Side-chain replacements in a minibinder against ChsH2

The target was the C-terminal OB-fold domain-containing protein ChsH2, from bacteria: MSIQANYLGMPLSIDELDQENLAYFAHCARHDFQLQKCDDCGLLRYPPTTGCPWCASPRATWTPVEGRGEVHSYVEVHHAIQPAFKAHTPYMVLLVDLDTQKGQPSETEALRVVGNLTTPDGALAPPDLVRQIGIGTRVRMVFSDVADALSLPQWTIDGAALQPTRPWRYPQE

The starting binder had 74 residues: GHGLDDEDLEDFDMFMESMMKNMPPGPDKGKDRKKELKKLMKELRDMFKNYYEHDPSNMYFMFFRMAQMLAQFR

This is the structural model for those sequences.
């Protein structure tokens, strides 16, 4: 059964044949962040897949993971394609390196999870929050509830974390 | 409604240009990187057209996938 939702006036769906994504988002709908952990090599992975990208094992266990990390990179979007987002520019797309499994299997690797920047309650971040984001900003996962069966994992500034004094930002213009 | 038109493609191109301007520069710079980025942009444009024609309700997730692909580009 596919999942259907509407977010800010934009239709969303998850394909009924995409069983790994359906499982991932079933956990998200309960505000539970889980990733597949390979039963053979023990590595966590994102995005969901049918086999382990490291050892090819078809066996994995859904494992709770702390949704905390730091901004690896960001995109500040000033020109939105989708009409629903045109009223919310600029908005942020964040790529976040999780604290969990950082530097594994090698020093340069991390679980890297995408999401929008939001307020703590899951609403798209206003410009004041957008301007605070830089490389290394500490963030925590929250969920935007968009349907009974669909909640989107998103990132908000981690108010309890020690933040870098001046996180690096890309030159504007 | 109608299918994909030139205005939609112009909006996509502007969106991609905005994303590219706000991405971190890779550790290497040069003409080879610029040509590889141009190739990546063409692939993303083809991916946009495919989703628009066959799976328009997945556009939100498609844009996240595009952001990930751009951020991994070096």
């Amino acid at each position: 059964m596919s999942i259907q939702a509407n977010y800010l006036g934009m239709p969303l769906s998850i394909d009924e044949l995409d069983q790994e994504n359906l499982a991932y988002f079933a956990h998200c709908a309960r505000h539970d962040f889980q990733l597949q952990k390979c039963d053979d090599c023990g590595l966590l992975r994102y995005p969901p897949t049918t086999g382990c990208p490291w050892c090819a094992s078809p066996r994995a266990t859904w494992t709770p993971v702390e949704g905390r990390g730091e901004v690896h990179s960001y995109v500040e979007v000033h020109h939105a394609i989708q009409p629903a987002f045109k009223a919310h520019t600029p908005y942020m797309v964040l790529l976040v390196d999780l604290d969990t499994q950082k530097g594994q299997p090698s020093e340069t690797e991390a679980l890297r999870v995408v999401g929008n920047l939001t307020t703590p309650d899951g609403a798209l971040a206003p410009p004041d929050l957008v301007r605070q984001i830089g490389i290394g900003t500490r963030v925590r996962m929250v969920f935007s509830d968009v349907a009974d069966a669909l909640s989107l994992p998103q990132w908000t500034i981690d108010g309890a974390a020690l933040q870098p004094t001046r996180p690096w930002r890309y030159p504007q213009e | 409604g109608h299918g994909l038109d030139d205005e939609d493609l112009e909006d996509f191109d502007m969106f991609m240009e905005s994303m590219m301007k706000n991405m971190p520069p890779g550790p290497d710079k040069g003409k080879d990187r610029k040509k590889e980025l141009k190739k990546l942009m063409k692939e993303l444009r083809d991916m946009f057209k495919n989703y628009y024609e066959h799976d328009p309700s997945n556009m939100y997730f498609m844009f996240f996938r595009m952001a990930q692909m751009l951020a991994q580009f070096r």

The site combined a largely hydrophobic strand surface, including target V75, V77, V93 and V114, with a loop carrying H79, I81 and Q82. Binder helix 1 lay along target V75 to I81, while helix 3 reached across the strands to S13. All structures and binding outcomes here came from computation, and none was measured.

1. With F12->I and F64->T, predicted binding was reduced. Binder F12, in helix 1, had rested on target I81, and F64, in helix 3, on V93, V114, G115 and N116. The model could not place this design reliably. Smaller side chains probably covered less hydrophobic surface, though neither replacement was tested alone.

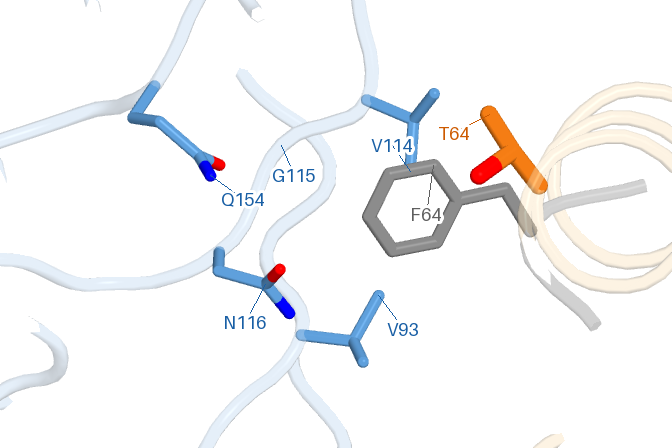
F64->T near target V93, V114, G115 and N116, with the old side chain gray, the new one orange and target residues blue. Throughout, dashed lines are the polar contacts of just the one model drawn; the text counts only contacts that most of the models share.

2. M19->K with F64->Y also reduced predicted binding, leaving the binder's position uncertain. In helix 1, M19 had touched target V75. Lysine brought a charge to that greasy contact and tyrosine added a hydroxyl to the ring at 64, so either could have been costly.

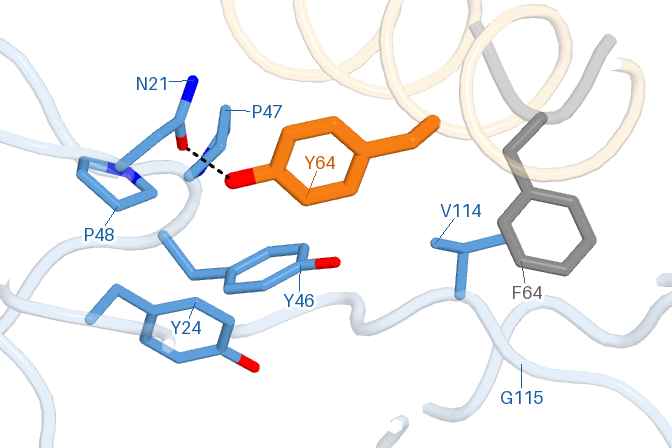
F64->Y with target Y46, V114 and G115 among the residues drawn.

3. Predicted binding was reduced by Y60->E. This helix 3 tyrosine had nestled among target Y7, M10, L12, F85 and L152 while hydrogen bonding to N116 and Q154. No dependable complex emerged with glutamate, which presumably could not fill the pocket and put a charge among nonpolar groups.

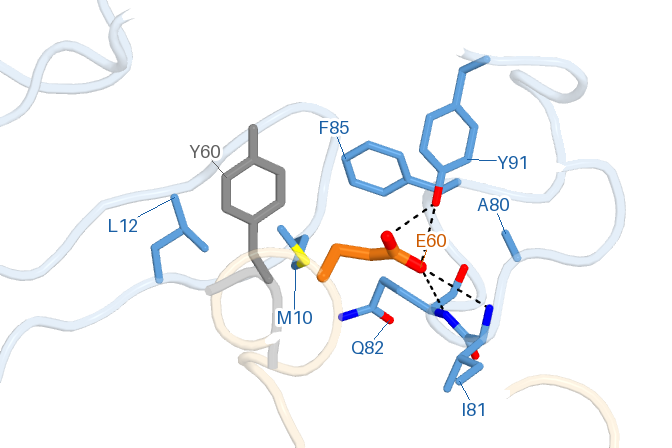
Y60->E with target M10, L12, F85 and Y91.

4. F64->W alone reduced predicted binding, and the model settled on no clear arrangement. Tryptophan is aromatic too, so the likely difficulty was its bulk in the space phenylalanine had occupied against target V93 and V114 to N116.

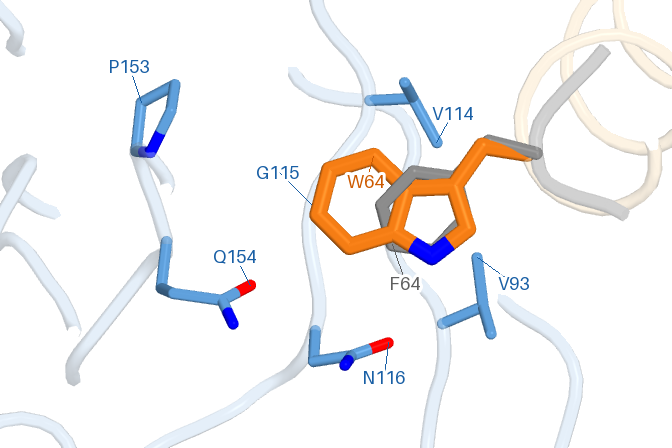
F64->W beside target V93, V114, G115 and N116.

5. For N22->V with F63->K, predicted binding was reduced. Binder N22, in helix 1, had only grazed target Y74 to E76 and Y170, whereas F63, in helix 3, had leaned on I81 and Q82. Losing that ring was a plausible cause, but the pair gave no trustworthy structure and the effects could not be separated.

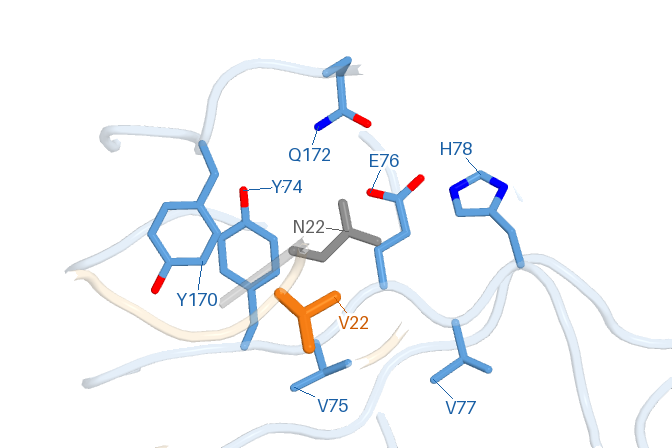
N22->V laid onto the earlier design's pose, near target Y74, V75, E76 and Y170.

6. Combining N58->Q and Y60->E reduced predicted binding, with no reliable placement. N58, in helix 3, had just brushed target S13. Since Y60->E had been unfavorable alone, this design said little about glutamine.

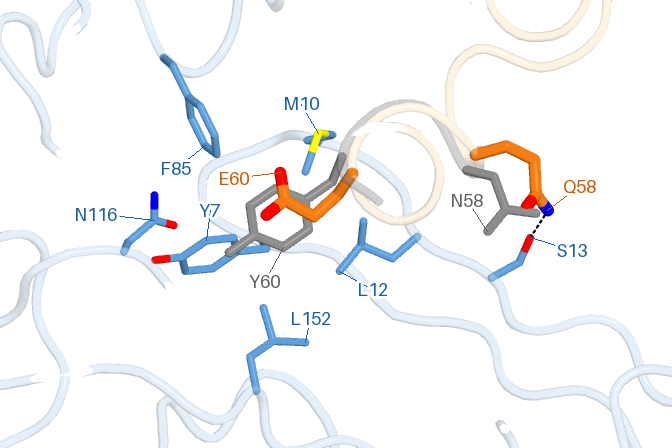
N58->Q and Y60->E with target L12, S13, F85 and N116.

7. S18->D improved predicted binding, and this design became the running best. The helix 1 serine had scarcely reached target E76. Aspartate sat against V77, H78 and H79, hydrogen bonding to the backbone of both histidines and to the H79 side chain. Its carboxylate seemed well suited to the loop's hydrogen-bond donors. Binder D11 also gained a salt bridge to target K86, and binder N22 settled against target V75.

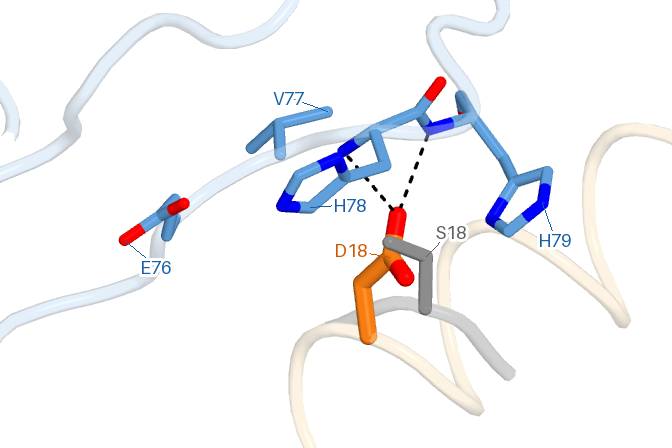
S18->D beside target E76, V77, H78 and H79.

8. Predicted binding was greatly reduced when N22->V was paired with F64->I. Binder N22 had now been lying against target Y74, V75 and Y170, its backbone hydrogen bonded to Y170. The new complex was too uncertain to interpret. Valine fits helices less readily than many residues, and isoleucine lacks phenylalanine's flat face, so both were suspects.

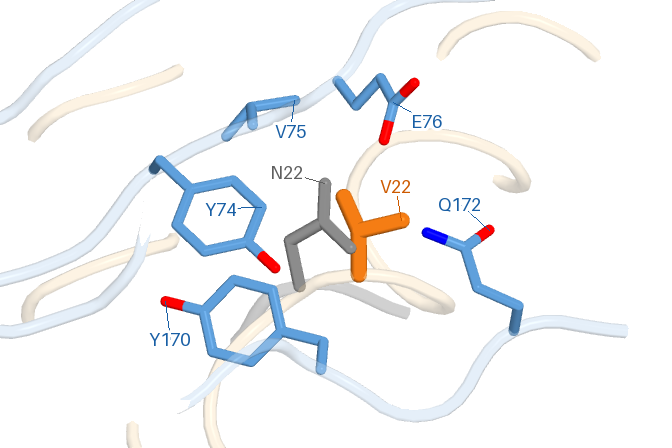
N22->V near target Y74, V75, E76 and Y170.

9. D18->M and F48->K greatly reduced predicted binding, and no convincing binding mode remained. Methionine could not supply aspartate's hydrogen bonds to target H78 and H79, while lysine replaced a helix 2 ring that had rested on target I81. Either loss might have loosened the hold on this loop.

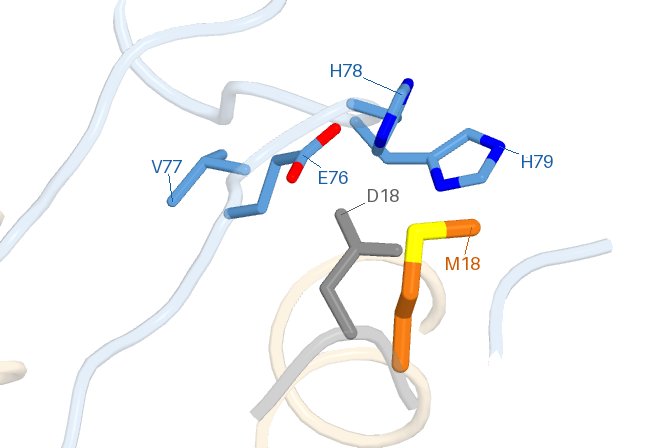
D18->M laid onto the earlier design's pose, beside target V77, H78 and H79.

10. E17->R left predicted binding essentially unchanged and was not kept. Neither side chain at this helix 1 position made lasting contact with the target, which probably explained why reversing the charge mattered so little.

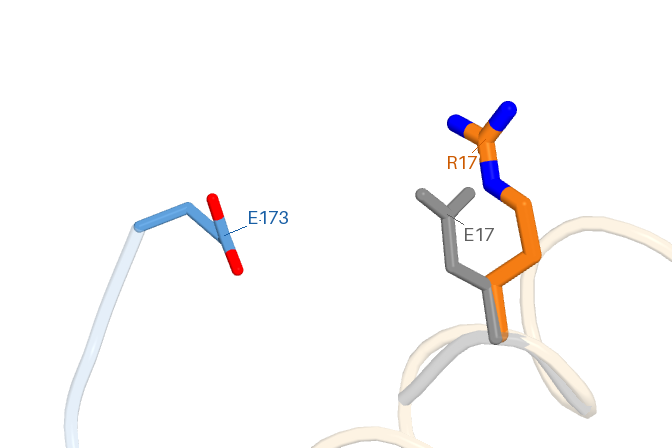
E17->R with target E173.

11. With Q68->S, predicted binding was greatly reduced. The helix 3 glutamine had lain against target V114, and the serine design could not be positioned with confidence. Serine was probably too short to cover that surface, although this contact alone hardly explained so large an effect.

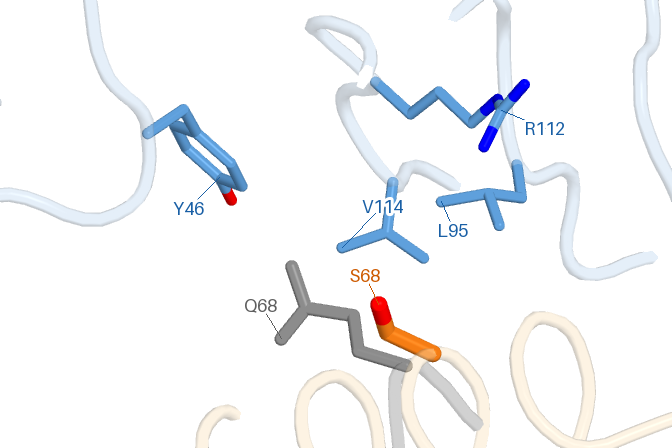
Q68->S with target Y46, L95, R112 and V114.

12. Q68->M together with A71->L improved predicted binding, giving a new running best that retained D18. Methionine kept the contact with target V114 and added Y46 and L95. Further along helix 3, alanine had hardly met target S73 and L95, but leucine covered both, plus Y74 and V75. The pair apparently buried more hydrophobic surface, though their shares were unknown. Binder Q72 gained contact with target L95 and a hydrogen bond to R112, while binder F61 lost touch with target I14.

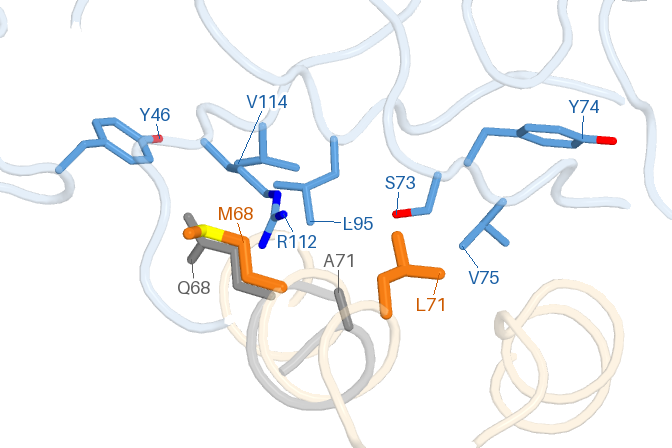
Q68->M and A71->L with target Y46, S73, Y74, V75, L95 and V114.

13. Predicted binding was improved by N22->H with N58->Q, and both were carried into the running best. Histidine preserved asparagine's contacts with target Y74, V75 and Y170 and its hydrogen bond to the E76 backbone. It also packed against E76 and hydrogen bonded to Q172, while its own backbone bonded to Y170. The longer glutamine reached target S13, bonding to both backbone and side chain, and binder F61 regained target I14. Either set of new polar contacts could have helped.

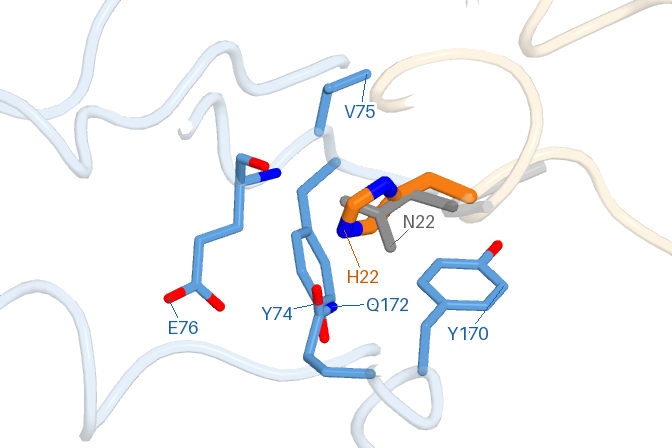
N22->H among target Y74, V75, E76, Y170 and Q172.

14. D55->K with Y60->E greatly reduced predicted binding and yielded no credible complex. D55, in a binder loop, had made no persistent target contact. Losing the tyrosine's packing and hydrogen bonds was the likelier cause, given design 3.

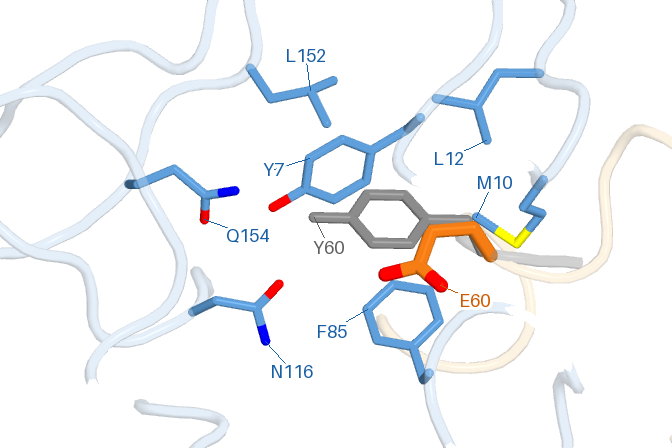
Y60->E with target Y7, M10, L12, F85, N116 and Q154.

15. For F15->H with D18->Y, predicted binding was greatly reduced. In helix 1, histidine kept phenylalanine's contacts with target V77 and I81 and added a hydrogen bond to the H79 backbone. Tyrosine gave up aspartate's bonds to H78 and H79, lying instead against V75, E76 and H78 and bonding to the E76 backbone. Binder H22 lost that same bond and its packing on target Y74 and V75, perhaps crowded out. New contacts, including a salt bridge from binder K21 to target E173, apparently did not compensate. Neither replacement could be blamed alone.

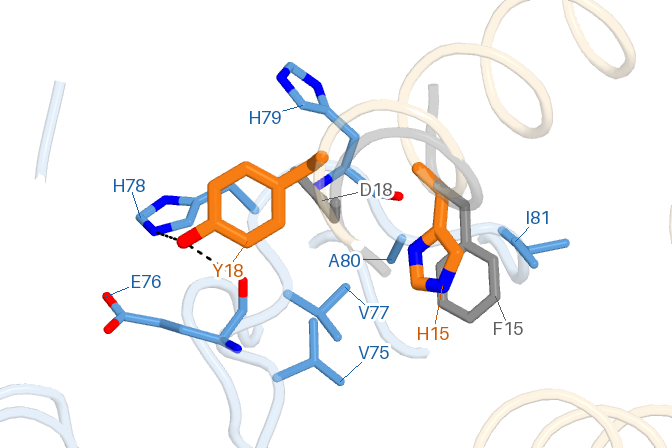
F15->H and D18->Y along target V75 to I81.

16. Q72->E reduced predicted binding. This helix 3 residue still touched target L95 but lost its hydrogen bond to R112. Although glutamate might have been expected to pair with arginine, no salt bridge appeared, and its charge may have sat poorly beside the leucine.

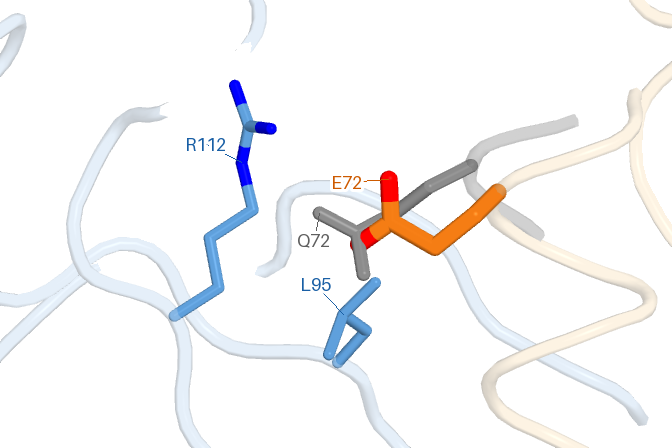
Q72->E beside target L95 and R112.

The overall best was design 13, carrying S18->D, N22->H, N58->Q, Q68->M and A71->L. Its predicted binding was greatly improved over the start, with a confidently modelled interface.

Its sequence was: GHGLDDEDLEDFDMFMEDMMKHMPPGPDKGKDRKKELKKLMKELRDMFKNYYEHDPSQMYFMFFRMAMMLLQFR

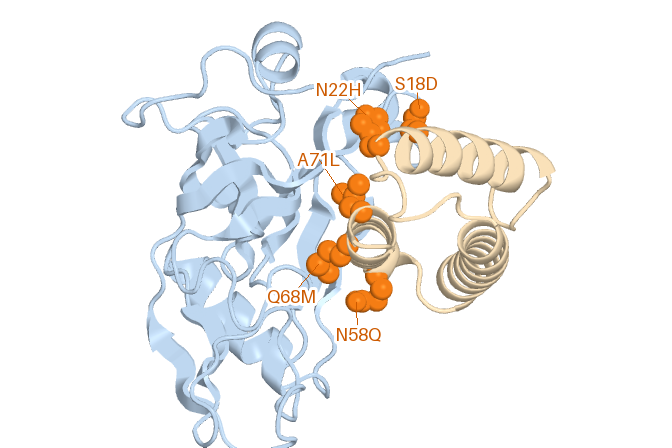
The final complex, with the target pale blue, the binder pale orange and side chains differing from the start as orange spheres.

The predictions favored an aromatic core on binder helix 3: tyrosine at 60, for packing and hydrogen bonds to target N116 and Q154, and phenylalanine at 64 against V114. As a pair, methionine at 68 and leucine at 71 extended this hydrophobic face toward target L95. Binder phenylalanines 12, 15, 48 and 63 surrounded target I81, though none was tested alone.

Around that core, the predictions favored well-placed polar groups: aspartate at binder 18 for target H78 and H79, neutral glutamine at 72 for R112 and, together, histidine at 22 for E76 and Q172 with glutamine at 58 for S13. They argued against glutamate at 60 or 72, tryptophan at 64 and serine at 68 and, less directly, against other replacements at 64, large side chains at 18 and lysines on hydrophobic contacts.